# Fitting a minibinder to the helix and loops of a bacterial ferredoxin

The surface covered on this bacterial ferredoxin consists of a helix near the C-terminus, bearing leucines, methionines and a lysine, and neighbouring loops that mix aromatic and charged residues. The binder is a 63-residue minibinder with three helices.

Target sequence: MLYSIYFSPTGGTEKVTKLLSSAWEETKDLDISDLHFNYEDVNIKAEDMCIISVPSFGGRIPTVAVDRINKIKGNGAKAVAVVVYGNRDYDDTLLELKNVLEENGFVVGAMVAAIAEHSIARNLAAGRPDKSDEEELKKFSEEIKAKFENGEINTELMPKGNIPYKEWKGSALKPEANENCVECGLCAQKCPVGAIPMDNPKTVDKDVCMACMRCIKVCPTGARVLDETMKAGLVDKLTTMCTERKENELMI

Starting binder: QRISYRDLSEEELEEAAYEFLQDAFRLATGSDEELTEEQFRSIRPRFSDRTMKILDDWLNAQQ

In silico complex, binder last:
């Protein structure tokens, strides 16, 4: 059986994961961005295969995703480590993921870096994974499956990155509700970290919020917004930094 | 205890505004590349009352 394990606040990481799982017939999805995910029902065995996918936040795995992965034991299962990023760089993220997975009993035999549309500056990698990406990631899926089934497991591959990992200091760019909010509570229900109170969804606990943009993505009225001045400045900066199309990477 | 951007000198405020933008953009870009003077000067005059309120919240979180 293939377990697809992903932390995917806005869906790009999930989409990449499903494309990479396309070669398998029997798959089980473990969405660890769900605050209420039940880790006690996870029973991965050595004969199973796993895909574990995370976004890159500030060149790192989001801390909450590490904490949740640490609740899952690989028991010697073969694994694919996947980082998904918005066309700039993933920095230390894939190296960190490889190490976290190995510490939890996974045998990392393949690694993927893949592109998805940027969660804030939506003009960057717009529409990615696109049709070309889909074809490429499905091809990666077939190649990984064939190698894993043949017992061709290379654990010596090292992704780029540095130890100690780069420092992540948080962000002041956190979504808030505007006057279009109808208090439906969907953002509070979906928040990966519980930063939005159900009984007052116009507010946010800024000490808990991880700035993942899920609440913007799920709001049915578009009422969760970033500050327009900061967003415009960010989009301008990213546009000048990201002038070329980045390619998906397979290390196997 | 609680501080406001209005308690800062002009020089202190510009320095805080720069650090605030640098911090906010680091997560979203995934880059340690500093804001250039040109980039900062293009954004800083557009700070709204809402932007200044967010700056105040950021200043108090640094304590």

Every structure and outcome here is computed, and nothing rests on a binding measurement. Each mutant is made from the best design so far, the current lead. Target residues are labelled as such, and all others belong to the binder.

## Helix 1 and its flanking contacts

The first mutant combines L27F and R46K. L27, in helix 1, rests against target F57, W168 and S171, while R46, in helix 2, has a backbone hydrogen bond with target T229. Versus the starting design, this mutant is probably the stronger binder, and it becomes the current lead. F27 keeps the leucine's partners and adds target A211, while K46 keeps the hydrogen bond. The ring may fill the space between the loops better, though neither mutation is tested alone.

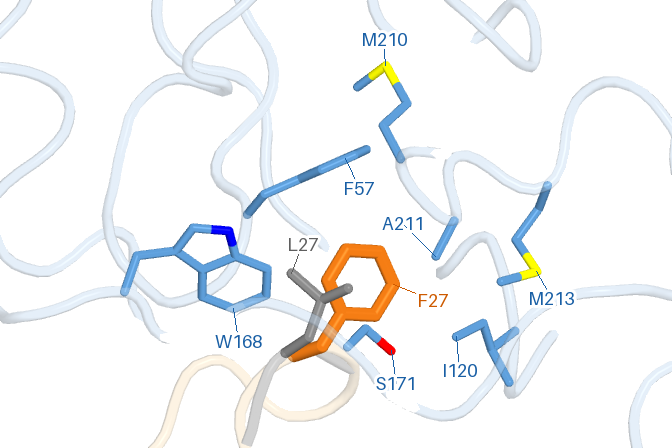
L27F, with the old side chain gray, the new one orange and target residues, including F57, W168 and A211, blue. Only one of the repeated predictions is pictured each time, with dashes for its possible hydrogen bonds; the text follows the consensus of the predictions, so the two can differ.

Next come R26H and R50E. R26 in helix 1 grazes target K169, and R50 in helix 3 forms a salt bridge with target E176. In predicted binding, the advantage goes to the current lead by a wide margin. The mutant cannot be placed reliably, but an acid facing target E176 could turn attraction into repulsion.

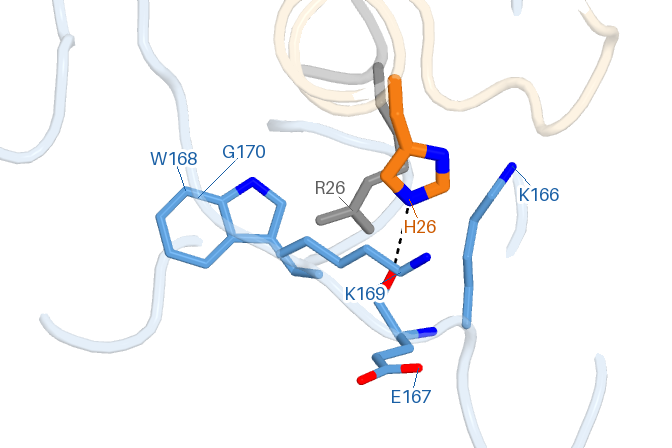
R26H beside target K166, W168 and K169.

F20G changes a helix 1 residue lying against target A172 and M230, and E33I changes a loop residue that skims target K237 and M241. Against the current lead, the pair likely loses badly on binding. No dependable complex emerges. Glycine removes a hydrophobic contact and tends to loosen helices, which makes it a plausible cause.

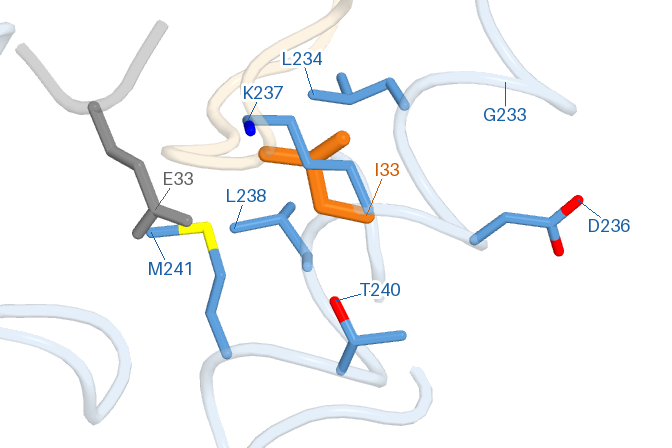
E33I, overlaid on the earlier design's pose, near target K237 and M241.

F25Q is paired with T51Y. F25 in helix 1 covers target G233, L234 and K237, and T51 in helix 3 hydrogen-bonds to target D227. Versus the current lead, this is probably a much weaker binder. Its binding mode is uncertain, though glutamine may suit the nonpolar patch poorly and tyrosine may be too long to keep the hydrogen bond.

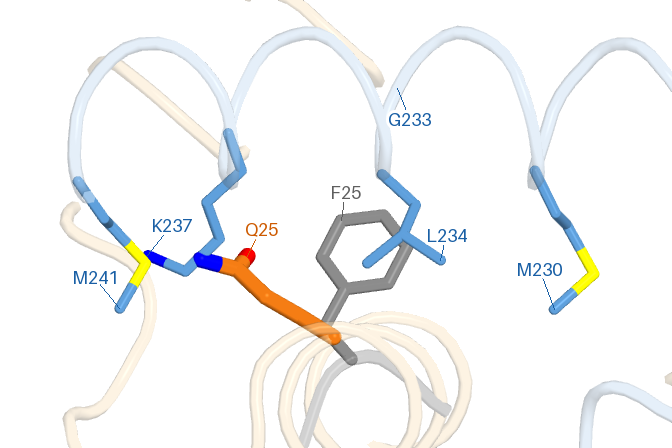
F25Q, overlaid on the earlier design's pose, with target G233, L234 and K237.

Another mutant carries A28L and T51I. A28 in helix 1 touches target L234, and T51 has its bond to target D227. The predicted binding advantage lies heavily with the current lead. There are no trustworthy new contacts to inspect. Isoleucine lacks threonine's hydroxyl, but this pair alone cannot tell us which mutation is responsible.

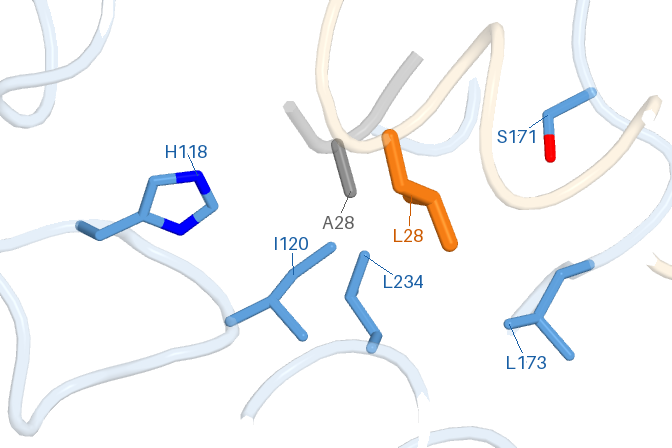
A28L among target H118, I120, L173 and L234.

F20L comes with Q39E. F20 sits on target A172 and M230, while Q39 in helix 2 only brushes target K237 and T240. Against the current lead, this mutant likely wins on binding, and both mutations carry forward. L20 retains only target M230, but E39 lies along target K237 and forms a salt bridge with it. Elsewhere, F27 gains a backbone hydrogen bond with target G58, and L35 loses contact with target K237. The new charge pair plausibly outweighs the lost packing.

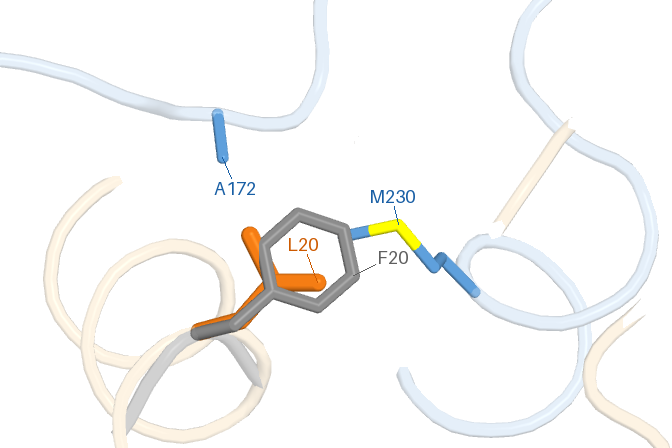
F20L next to target A172 and M230.

## The end of helix 1 and the following loop

Now take F27N with S31W. F27 contacts target F57, W168, S171 and A211, plus target G58 through its backbone, and the loop residue S31 leans on target R88. Versus the current lead, the mutant is probably far weaker. It has no convincing docked arrangement. Tryptophan may crowd the loop, but its effect cannot be separated from that of asparagine.

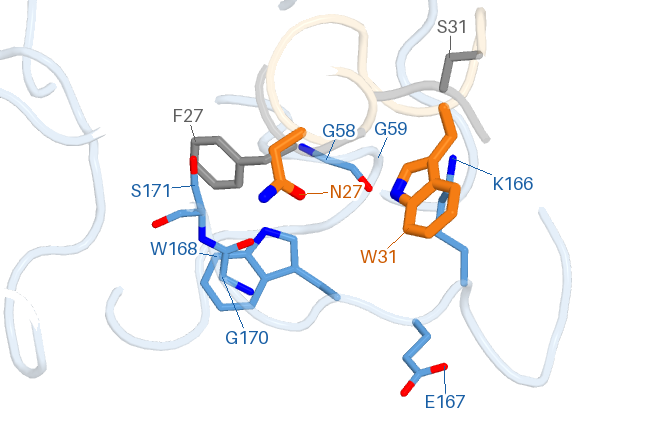
F27N and S31W, overlaid on the earlier design's pose, near target G58, K166 and W168.

A28L and T29S alter adjacent residues in helix 1. A28 touches target L234, T29 touches target L238 and M241, and they have backbone hydrogen bonds with target H118 and R88, respectively. In predicted binding, a large advantage goes to the mutant, which becomes the current lead.

Both hydrogen bonds survive, and L28 now reaches target I120, L234, V235 and L238. S29 keeps target L238, F25 trades target G233 for target L238 and M241, and A24 meets target L173, although W58 leaves target A172. Leucine appears to fill a hydrophobic pocket that alanine leaves mostly empty. Since A28L fares poorly alongside T51I, either that partner is harmful or leucine needs the smaller serine next door.

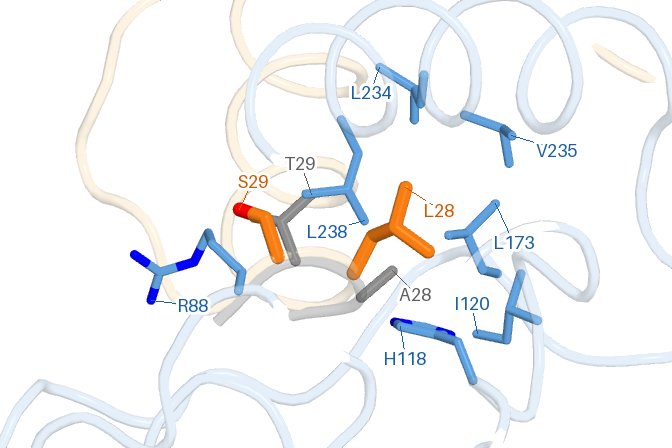
A28L and T29S with target R88, I120, L234, V235 and L238.

F27D and E33Q follow. F27 lies against target F57, W168, S171 and A211, while E33 forms a salt bridge with target K237 and touches target M241. Against the current lead, the pair likely ties on binding and is not kept. D27 contacts target G170 and S171, hydrogen-bonding to the latter's backbone, and Q33 hydrogen-bonds to target K237. Polar contacts seem able to compensate for the missing ring.

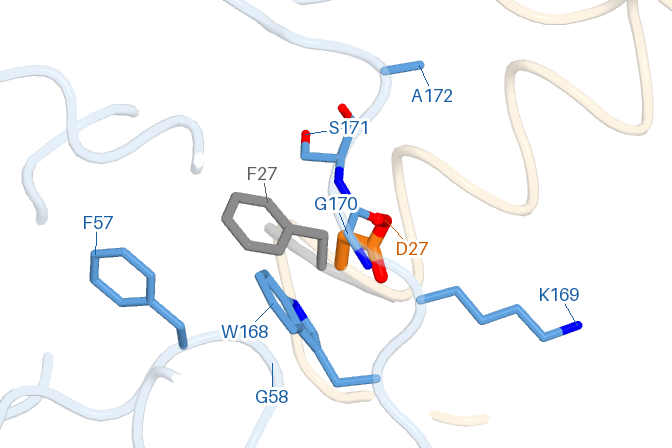
F27D beside target W168, G170 and S171.

R26V replaces an arginine close to the similarly charged target K169, and L28A shortens the side chain lying among target I120, L234, V235 and L238. The computed binding advantage is strongly with the current lead. V26 scarcely reaches target G58. A28 has backbone hydrogen bonds with target N87 and H118 but loses the leucine's packing, so emptying the pocket probably costs more than any relief of repulsion returns.

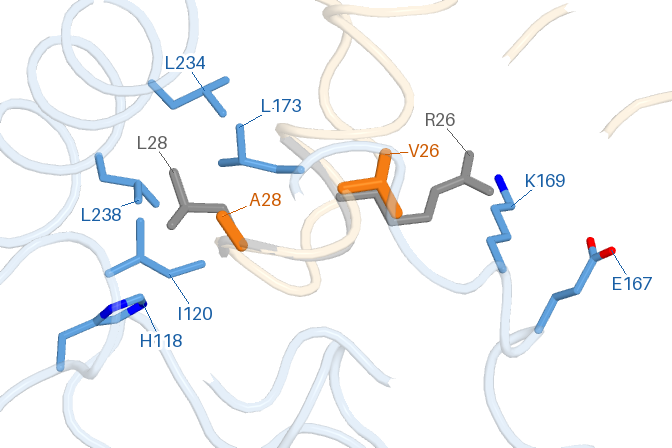
L28A and R26V with target I120, K169, L234 and L238.

F25Y and L28W enlarge both F25, which spans target L234, K237, L238 and M241, and the pocket leucine. Against the current lead, they likely lose on binding by a long way. Y25 loses target L234, while W28 gives up target V235 and extends to target L226 and K231. The salt bridges from D32 to target K166 and from E33 to target K237 disappear, although R50 gains one with target E179. The extra bulk may shift the adjoining loop.

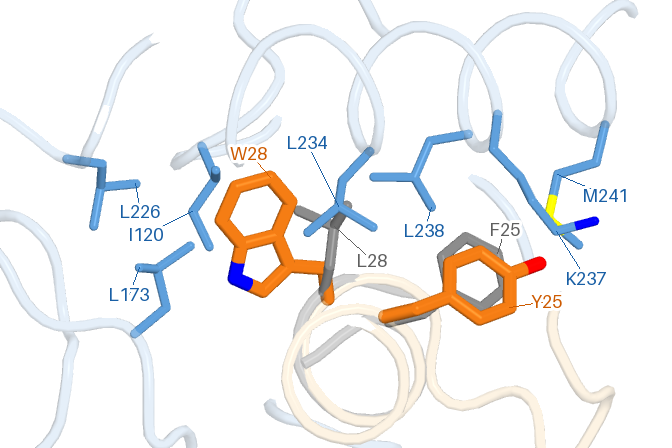
L28W and F25Y among target I120, L226, L234 and M241.

In the loop, D32L and E34L replace two acids. D32 has the salt bridge with target K166, and E34 a backbone hydrogen bond with target K237. Versus the current lead, this mutant is probably much the weaker binder. Its position on the target is unresolved, but removing negative charge near these lysines is a reasonable explanation.

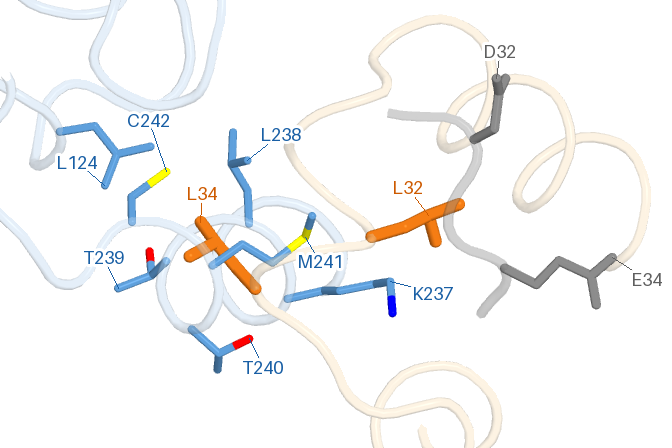
E34L and D32L, overlaid on the earlier design's pose, near target K237, T240 and M241.

F27L and L28A restore two starting residues, replacing the ring beside target F57 and W168 and the leucine beside target I120 and V235. Predicted binding gives the current lead a large advantage. No reliable placement is found, though the result agrees with the other L28A mutant in suggesting that the pocket needs filling.

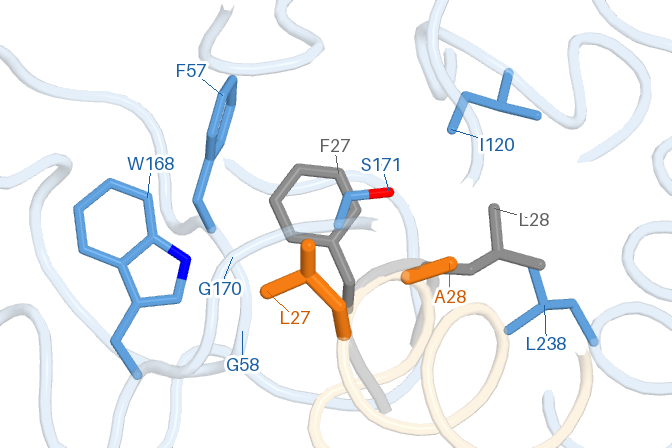
F27L and L28A with target F57, I120, W168 and L238.

## Helices 1 and 3 together

L28I changes the shape of the residue among target I120, L234, V235 and L238, and I54L changes a helix 3 residue resting on target D227 and M230. Against the current lead, this likely ties on binding, so the lead stays. I28 keeps that packing except for target V235, and L54 contacts target A172 and M230. Both sites seem to tolerate an aliphatic side chain of the same size.

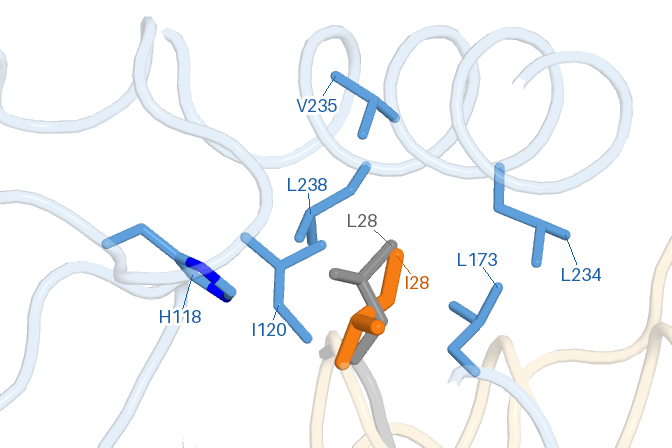
L28I among target I120, L234, V235 and L238.

L20M arrives with T51S. Both old residues touch target M230, and T51 also sits against target D227 and hydrogen-bonds to it. Versus the current lead, the mutant is probably the stronger binder, and both mutations are kept. M20 reaches target A172 and M230, while S51 retains just the hydrogen bond. F47 gains target M230, and I54 and W58 gain target A172. A flexible methionine and a smaller hydroxyl residue may together let this region settle closer.

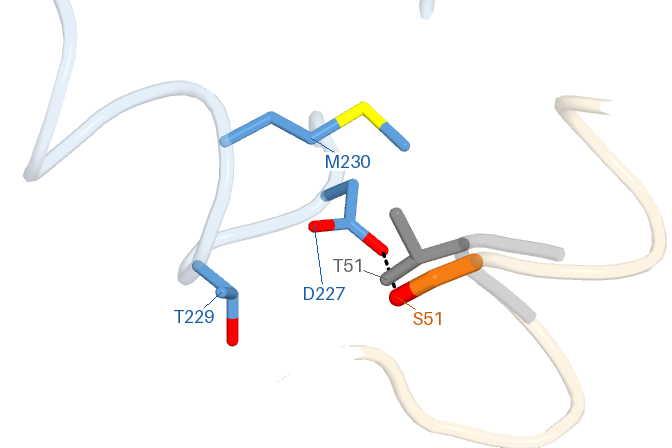
T51S beside target D227, T229 and M230.

L21E and F27W both fall in helix 1, where L21 touches target M230 and F27 meets target F57, G58, W168, S171 and A211. The expected binding advantage goes to the current lead, and it is large. The modelled complex is too uncertain to interpret. A charge against methionine or an oversized ring could each be responsible.

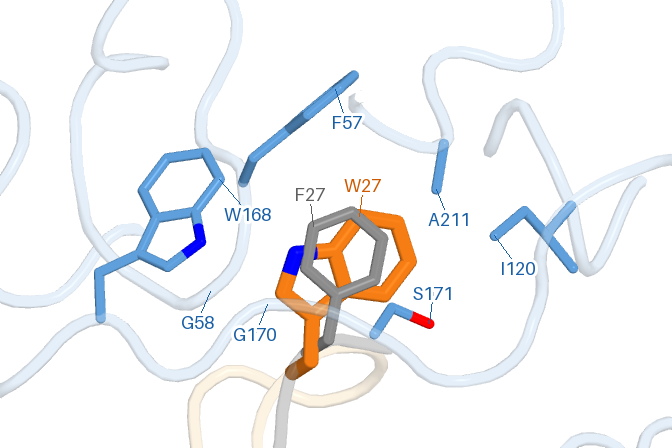
F27W near target F57, W168, S171 and A211.

S29T is combined with D57L. S29 touches target L238 and has a backbone hydrogen bond with target R88. D57, in helix 3, forms a salt bridge with target K206 while lying near the acidic target E176. Against the current lead, the pair likely loses heavily on binding, with no dependable structure to show why. Losing the salt bridge may matter, as may crowding between T29 and L28, a combination also present in the A28L/T51I mutant.

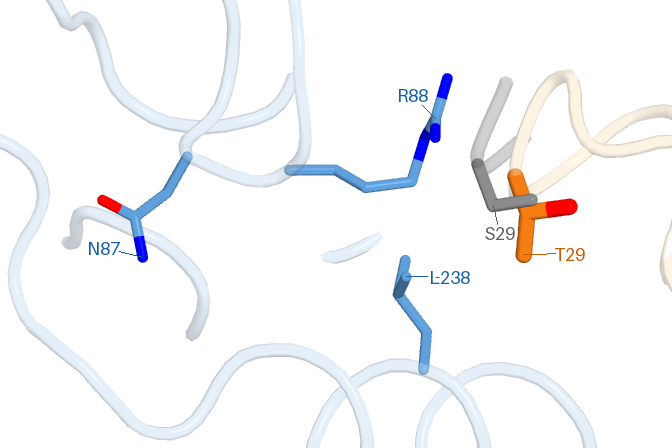
S29T with target N87, R88 and L238.

## What this surface wants

The best design carries F20M (by way of leucine), L27F, A28L, T29S, Q39E, R46K and T51S. It is predicted to bind far better than the start, with a confidently modelled interface.

Final binder: QRISYRDLSEEELEEAAYEMLQDAFRFLSGSDEELTEEEFRSIRPKFSDRSMKILDDWLNAQQ

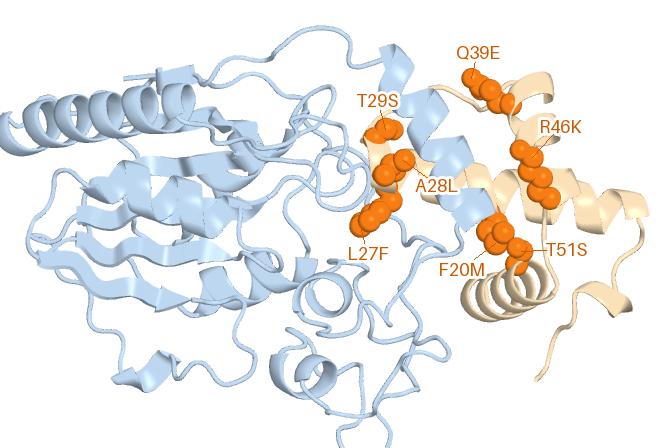
The whole final complex, with the target pale blue, the binder pale orange and side chains that differ from the start as orange spheres.

Because mutations come in pairs, preferences at single positions are inferences. The predictions most clearly favor leucine or isoleucine at binder position 28, filling the pocket around target I120, L234 and L238, with serine at 29 and phenylalanine at 25. Phenylalanine suits position 27, although aspartate ties when paired with E33Q. Around target M230, they favor methionine at 20 and leucine at 21, plus a small hydroxyl residue at 51 for target D227. Acids at 32, 39 and 57 complement target K166, K237 and K206.

The predictions disfavor mutants that empty or overfill the pocket at 28, put glycine at 20 or polar groups at 21 and 25, add bulk at 31 or 51, or remove the acids at 32, 34 and 57.